A binder for this site on an archaeal class IV adenylate cyclase has an awkward chemical problem to solve. Acidic and basic side chains crowd the target's strands, with aromatic and aliphatic patches among them. Covering those patches means displacing water from nearby charges, which then need new partners.

Target sequence: MNIEIEIKVRVANLDSAREIIRKIGTFVKQVNQVDTYFVPKDNDYFALERVVEFLRIREQEGKDEVAYHKVIGLDTAEEHSQEFESTISNPEIMKGIFSKIGMIERFVVRKQREYYECGDFEVVLDTVDDLGEFIEVEVIAKNREEFTKESCHDFLTKNGIGFRENIIYGYPELLKLKEQGKFE

The starting design is a 66-residue minibinder with two helices: SSDDDSSSSRRRLQSLLKEVKELKKKLKEAAKNGGNGGNSAEVQEYKRQLKQAKEDIFDVFRRMMQ

Backbone model:
Amino acid sequence: MNIEIEIKVRVANLDSAREIIRKIGTFVKQVNQVDTYFVPKDNDYFALERVVEFLRIREQEGKDEVAYHKVIGLDTAEEHSQEFESTISNPEIMKGIFSKIGMIERFVVRKQREYYECGDFEVVLDTVDDLGEFIEVEVIAKNREEFTKESCHDFLTKNGIGFRENIIYGYPELLKLKEQGKFE
Amino acid sequence: SSDDDSSSSRRRLQSLLKEVKELKKKLKEAAKNGGNGGNSAEVQEYKRQLKQAKEDIFDVFRRMMQ
Repeated sequence: MNIEIEIKVRVANLDSAREIIRKIGTFVKQVNQVDTYFVPKDNDYFALERVVEFLRIREQEGKDEVAYHKVIGLDTAEEHSQEFESTISNPEIMKGIFSKIGMIERFVVRKQREYYECGDFEVVLDTVDDLGEFIEVEVIAKNREEFTKESCHDFLTKNGIGFRENIIYGYPELLKLKEQGKFE
Repeated sequence: SSDDDSSSSRRRLQSLLKEVKELKKKLKEAAKNGGNGGNSAEVQEYKRQLKQAKEDIFDVFRRMMQ
């Protein structure tokens, strides 16, 4: 059973949360990621309310990657996915190739991500340009059946970590909502 | 771990797509057997599970973009 139990919440003060998390957990790593999402010039994948296709170059120190994902046929007889992922040695050349074949940069997501282990939970702290600050809490305990998404919220409240609303969208989708005046 | 996130999401996506395919098959067979009274609860449960599996697929896609 591949059940993932996790939440992502928006926060007003990530520095305060970090101070607490550093006292009760163990720092694992920090990464900086620049995700460039491409769409065909005449077909915006993000125009759909429910995104079913994306093309992304992720630039992360020591591991630049390209990824294409599409889900097909949820309403037909032939459901499947098309998934292509690879490391790349030169993200700027790959972006140039995409440009020459008719792709445009629809969104760029720039983030700093910090990972902590806190007992039964993994805690991720995200600082995302133009979107703000976020905390992700995921259950990593072996006895996952004893946990729910509310367990993740309780972890935050019991440790005095304030948070705002839950976030169910991907970061490029939040940038889209911001363009529409539906996310500040 | 960072290098397992993409593989884990891909495996979960494949599992959910298999579940959707199996539920569509079960729903088709239940409808074929003409369960106007006898299979109504079974058909409704398969429809509920199918709807949930599709929602889970969209959730996986959204997480991949984080």

All structures and outcomes here come from a model, so they are plausible predictions that no experiment has checked. Each mutant is built on the reference, the best design so far, and compared with it. Positions always belong to the binder, while labels such as E4 denote target residues.

What follows from Q to S at position 14 and Q to L at position 66? The first glutamine grazes S81 and E83. The second, at the binder's tip, rests on K8 and Y171 and hydrogen-bonds to the Y169 backbone.

Result: The ranking hardly moves, and the starting design remains the reference. Serine finds no steady partner. Leucine loses the Y169 bond but keeps the packing and the main-chain bonds to K111 and R113, which may be enough.

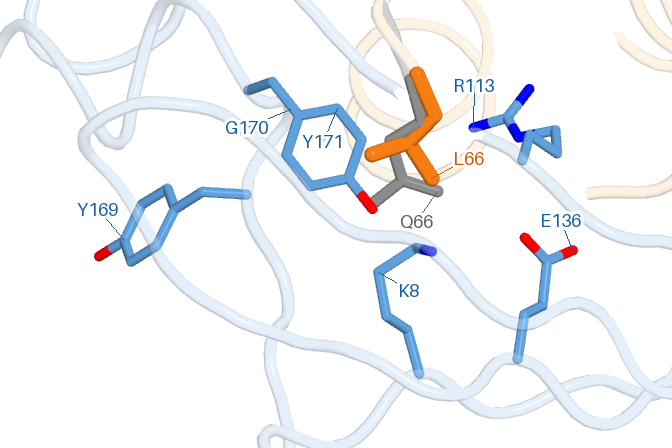
Q to L at position 66 near target K8, Y169 and Y171, with the old side chain gray, the new one orange and target residues blue. The close-ups each come from a single predicted structure, whose polar contacts are dashed; some don't hold up in repeat predictions, and the text doesn't count them.

How does the design take S to D at position 8 and R to S at position 63? The serine brushes E4, while the arginine forms salt bridges with E4 and E6.

Result: The score is essentially level, so neither mutation stays. The arginine's bridges vanish and aspartate sits near the like-charged E4. New bridges, from position 12 to E4 and position 59 to K149, may compensate.

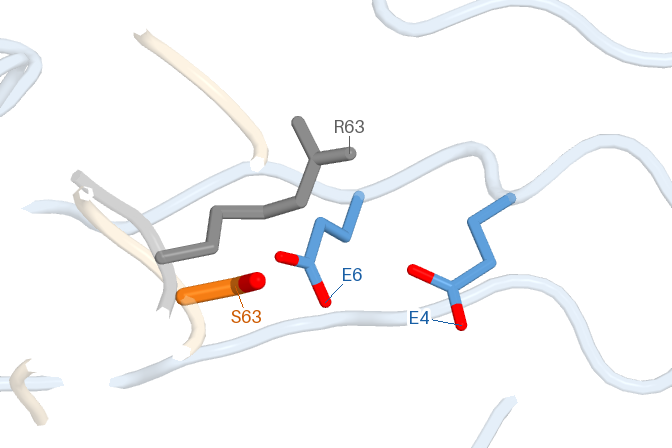
R to S at position 63, beside target E4 and E6.

What about L to N at position 17 and M to Q at position 65? The leucine lies on E79, H80 and S81, and the methionine sits among Y37, F46, V51, F54, P172 and E173.

Result: This mutant ranks lower. Both amides find hydrogen bonds, but position 17 loses its packing and position 65 no longer packs against Y37, F46 or V51. Polar bonds seem a poor exchange for that nonpolar contact.

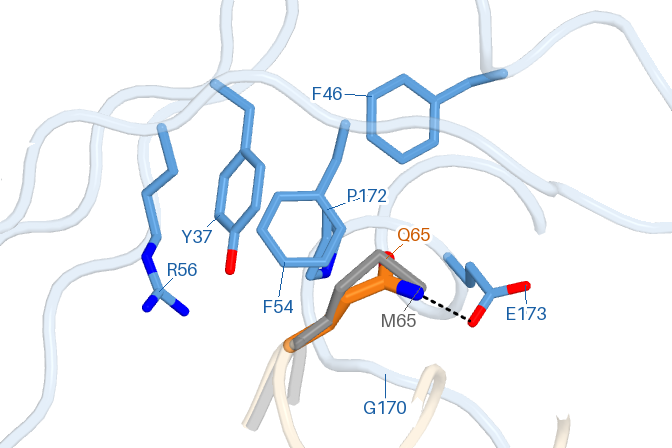
M to Q at position 65, among target Y37, F46, F54 and E173.

What happens with R to Q at position 12 and K to N at position 54? The arginine bonds to the N2 backbone, and the lysine to the L74 backbone and the D75 carboxylate.

Result: No real change is predicted, and the reference stands. Glutamine bonds to E4 instead, while asparagine only skims L74. Either the lysine matters little or the effects cancel.

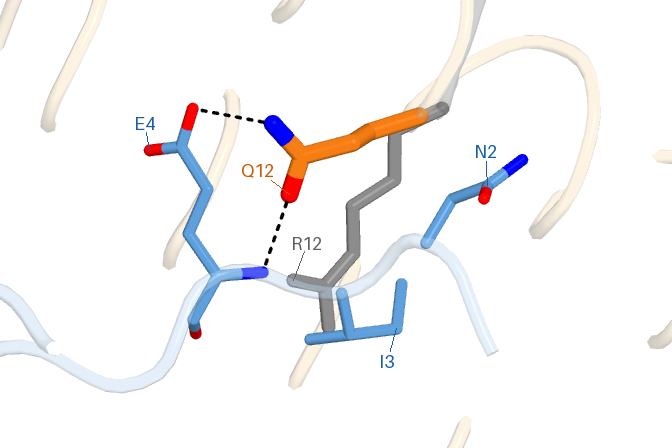
R to Q at position 12, by target N2, I3 and E4.

Does it matter if we make D to A at position 5 and R to E at position 12? The aspartate has no lasting contact, and the arginine has its bond to N2.

Result: The two designs rank about equally, and the reference is kept. Alanine stays out of contact, and glutamate leans on I3 despite the nearby E4. Position 12 apparently needs no positive charge.

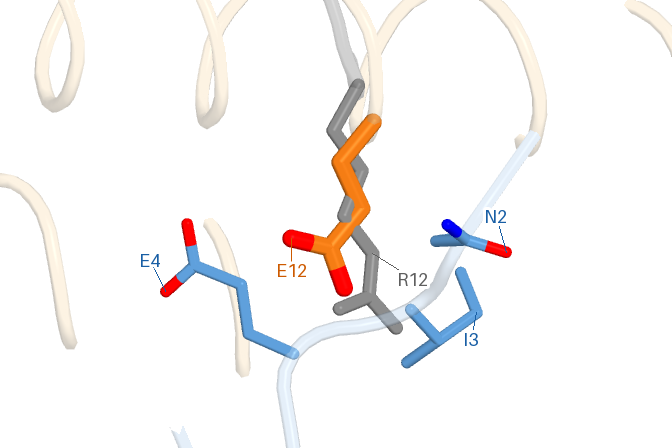
R to E at position 12, near target N2, I3 and E4.

How do R to Y at position 12 and Q to D at position 66 fare? The arginine bonds to N2, and the uncharged glutamine lies against K8 and Y171.

Result: A predicted gain makes this the new reference. Tyrosine packs against I3 and E4, while aspartate forms a salt bridge with K8 and bonds to the Y171 backbone. An acid plausibly suits a corner lined by K8, R58, K111 and R113, though either mutation could be responsible.

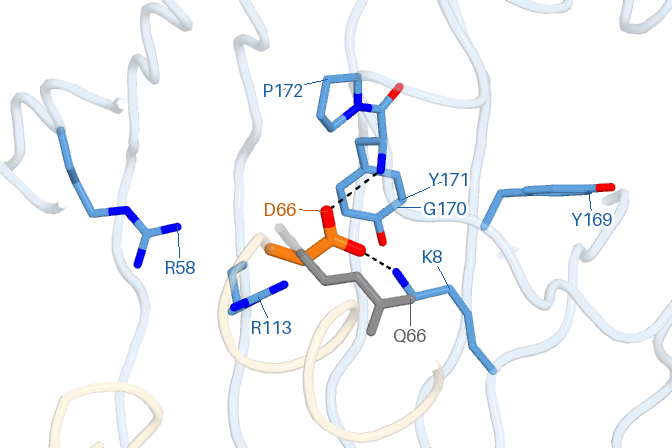
Q to D at position 66, with target K8, R58, R113 and Y171.

What comes of R to S at position 10, Q to K at position 14, F to Y at position 58 and R to K at position 63? In the reference, these residues respectively touch E83 and E85, graze S81, cover R50 and L74, and bridge to E4 and E138.

Result: The modelled interface improves, and all four mutations are carried forward. Serine bonds to E83, position 14 stays marginal, and positions 58 and 63 keep their partners. Position 57 regains contact with V71, but such small shifts do not clearly explain the gain.

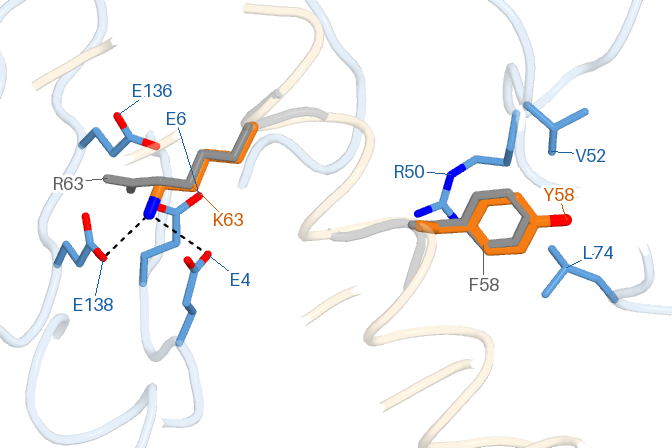
R to K at position 63 and F to Y at position 58, with target E4, E138, R50 and L74.

What is the effect of K to E at position 24 and M to K at position 64? The lysine bonds to the backbone of G73, L74 and T76 and pairs with E79. The methionine rests on H69.

Result: The predicted loss is large. The new lysine keeps H69 and reaches E83, but glutamate barely meets L74. A carboxylate cannot donate hydrogen bonds to backbone carbonyls and should repel E79, so it is a likely contributor.

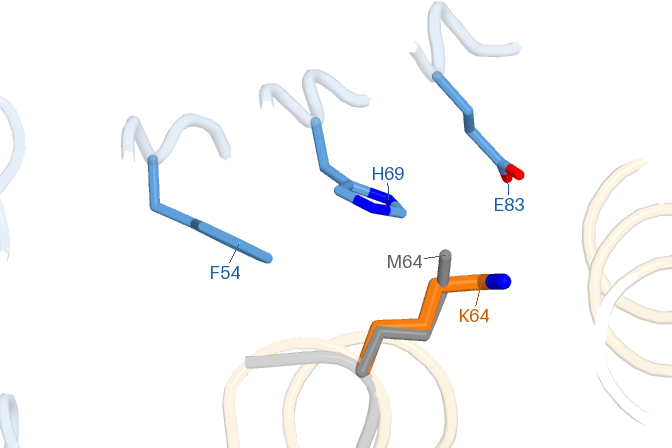
M to K at position 64, near target F54, H69 and E83.

How does the binder respond to S to D at position 9 and L to R at position 17? The serine hydrogen-bonds to E4, and the leucine covers E79, H80 and S81.

Result: The mutant is inferior by the score. Aspartate replaces the bonds to E4 with a like-charge encounter. Arginine reaches S81 and E83 but gives up the leucine's packing, and the new salt bridge seems not to cover these losses.

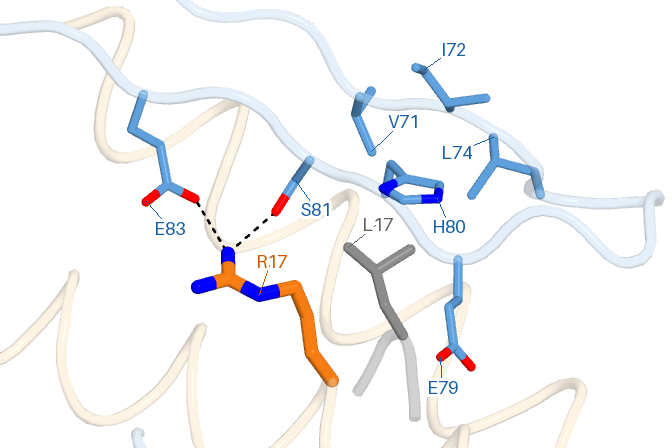
L to R at position 17, with target E79, H80, S81 and E83.

Where do Y to R at position 12, Y to F at position 58, M to S at position 65 and D to A at position 66 lead? The tyrosines lie on I3 and E4, and on R50 and L74. Methionine packs among Y37, F54, P172 and E173, and aspartate pairs with K8.

Result: The modelled interface deteriorates. Phenylalanine keeps the same partners, but packing on I3 and E173 and the K8 bridge all disappear. The cost may be shared among several mutations.

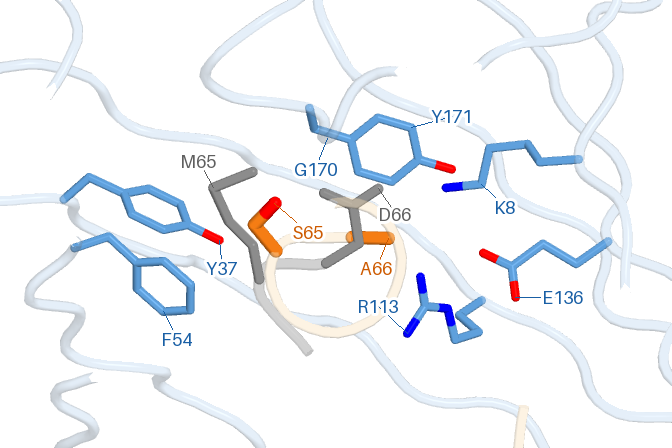
D to A at position 66 and M to S at position 65, with target K8, Y37, F54 and Y171.

What if the only mutations are Y to R at position 12 and D to Q at position 66? These restore starting residues where the reference contacts I3 and E4 and bridges to K8.

Result: The design ranks lower. Arginine meets only E4, and glutamine touches K8 without a charge to offer. This supports the value of the tyrosine and aspartate as a pair, without separating them.

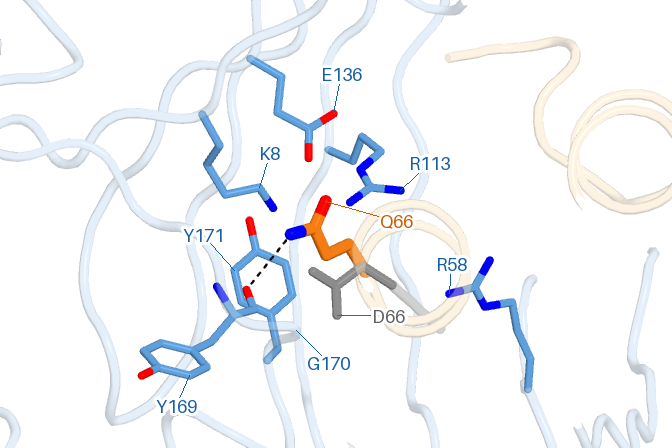
D to Q at position 66, near target K8, R113 and Y171.

What do K to L at position 63 and M to K at position 64 do? The lysine pairs with E4 and E138, and the methionine lies on H69.

Result: The model predicts a loss. Leucine hardly touches the acidic cluster, while the new lysine again bridges to E83. Serine was tolerated at position 63 in an earlier design, so lost charge may not be the whole story, and position 64 is also suspect.

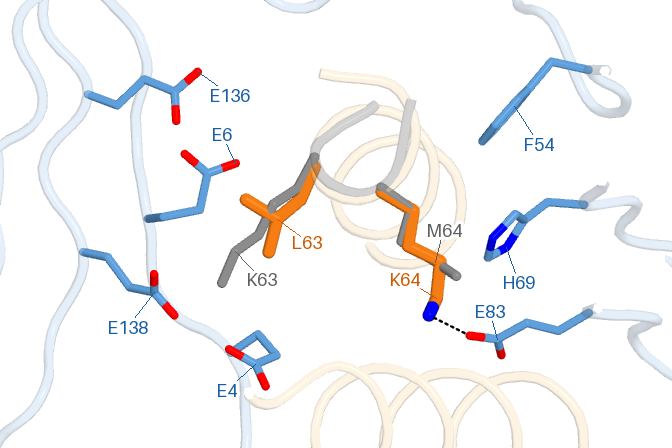
M to K at position 64 and K to L at position 63, with target H69, E83, E4 and E138.

What changes with S to H at position 10 and K to S at position 24? The serine bonds to E83, and the lysine holds the loop from G73 to E79.

Result: This pair is inferior by the score. Histidine contacts H69, E83 and E85, but serine at position 24 only brushes E79. It is probably too short to bond with the loop.

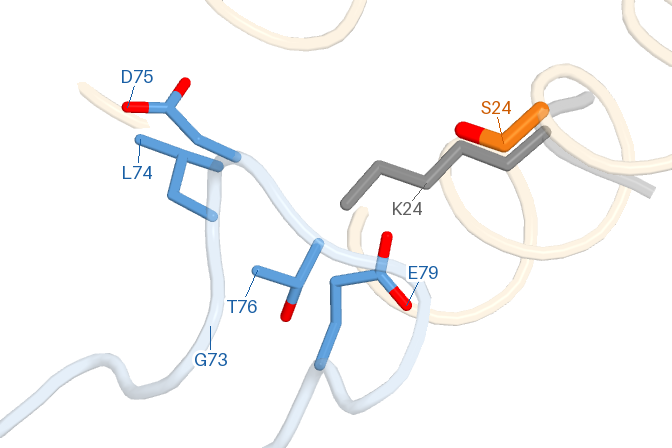
K to S at position 24, beside target G73, L74, T76 and E79.

How about L to T at position 17 and M to S at position 65? The leucine spans E79 to S81, and the methionine packs among Y37, F54, P172 and E173.

Result: The mutant ranks below the reference. Threonine loses S81, and serine packs only against F54. Its main-chain bonds persist, suggesting that side-chain bulk is what the mutant lacks.

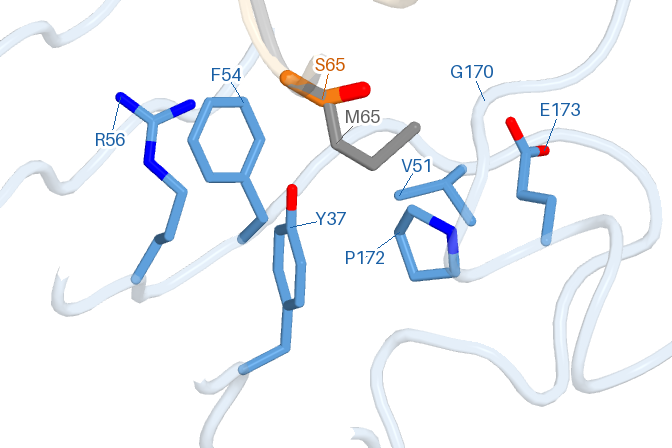
M to S at position 65, among target Y37, F54, P172 and E173.

What follows S to N at position 9, Y to A at position 12, E to Y at position 55 and F to H at position 61? The first two residues engage E4, and the glutamate pairs with R50. The phenylalanine nestles between the stretches V51 to F54 and H69 to V71.

Result: The modelled interface deteriorates sharply. Positions 9 and 12 barely reach the target, and position 55 loses its partner. Histidine bonds to the V51 backbone but leaves E53, H69 and K70. A smaller, polar ring probably suits this pocket poorly, although it cannot be blamed alone.

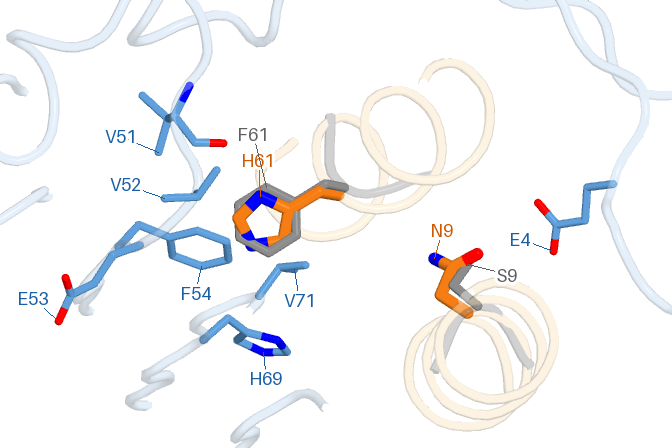
F to H at position 61 and S to N at position 9, with target V51, F54, H69, V71 and E4.

What happens with K to G at position 21, K to V at position 24, D to L at position 59 and K to P at position 63? The first two lysines touch E79, the second also bonding to the adjoining loop. The aspartate bridges to R50 and K149, and the last lysine to E4 and E138.

Result: The design ranks far lower. All those salt bridges go, leaving a glycine backbone bond to E79 and packing on T76, I168 and E6. Glycine and proline may also destabilize the helices.

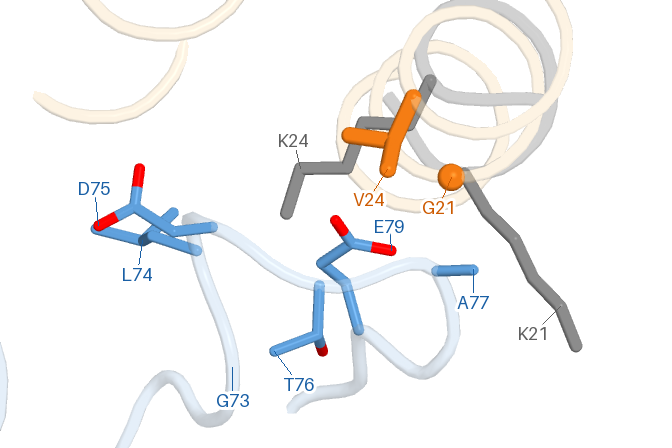
K to V at position 24 and K to G at position 21, near target L74, T76 and E79.

How do S to R at position 8 and V to L at position 20 compare with the reference? The serine bonds to E4, and the valine just reaches E79.

Result: The mutant is superior by the score and becomes the reference. Leucine packs against L74 and E79, and the lysine at position 14 now engages S81 and E83. Arginine lies near the like-charged R144, so the leucine's reach is the easier explanation, though it is not tested alone.

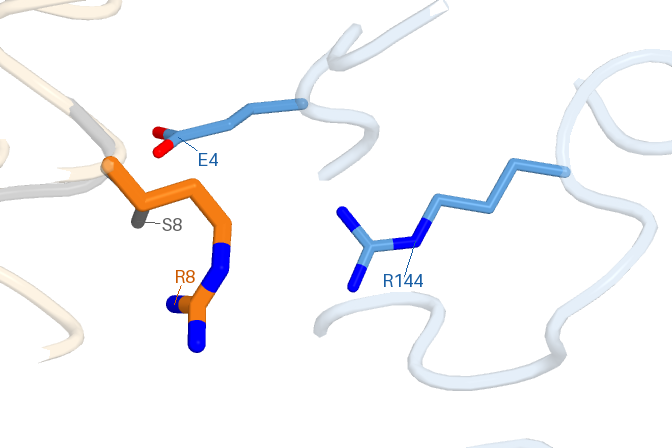
S to R at position 8, with target E4 and R144.

What is the effect of K to R at position 21 and M to I at position 64? The lysine rests against E79, and the methionine against H69.

Result: The ranking is about even, and neither mutation is adopted. Arginine bridges to E79 and isoleucine adds F54, but positions 13 and 14 lose contacts with S81, perhaps offsetting them.

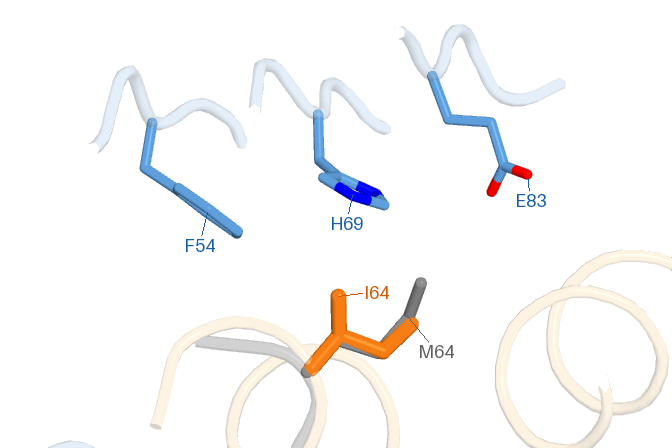
M to I at position 64, near target F54, H69 and E83.

The best design is therefore the mutant that introduces arginine at position 8 and leucine at position 20. It ranks far higher than the start, and its interface is predicted with confidence.

Final sequence: SSDDDSSRSSRYLKSLLKELKELKKKLKEAAKNGGNGGNSAEVQEYKRQLKQAKEDIYDVFRKMMD

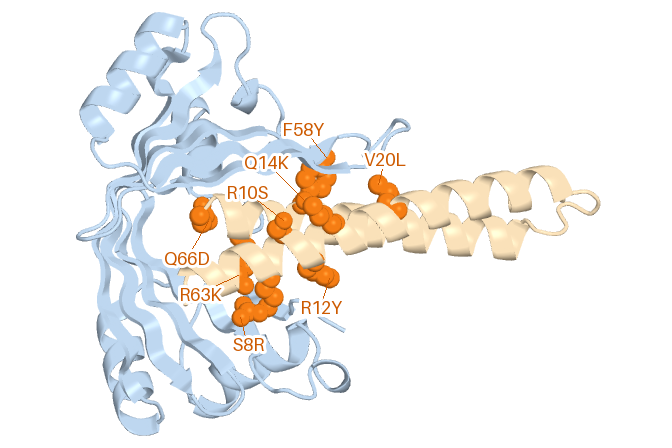
The final complex, with the target pale blue, the binder pale orange and side chains that differ from the start as orange spheres.

The predictions favor a nonpolar core with well-placed charges around it, although every mutation is judged in company. The core uses phenylalanine at position 61 between V51 and V71, methionine at position 65 against Y37 and F54, and leucines at positions 17 and 20 near E79. Position 58 takes an aromatic ring over R50 and L74, and position 64 accepts methionine or isoleucine.

Around that core, the model favors lysine at position 24 for the G73 to E79 loop, and aspartate at position 66 by K8 together with tyrosine at position 12. The best design also sets serine at position 9 and lysine at position 63 against E4, and acids at positions 55 and 59 against R50. The predictions argue against small or polar replacements at positions 17, 61 and 65, lysine at position 64, an acid or short side chain at position 24, and glycine or proline within the helices.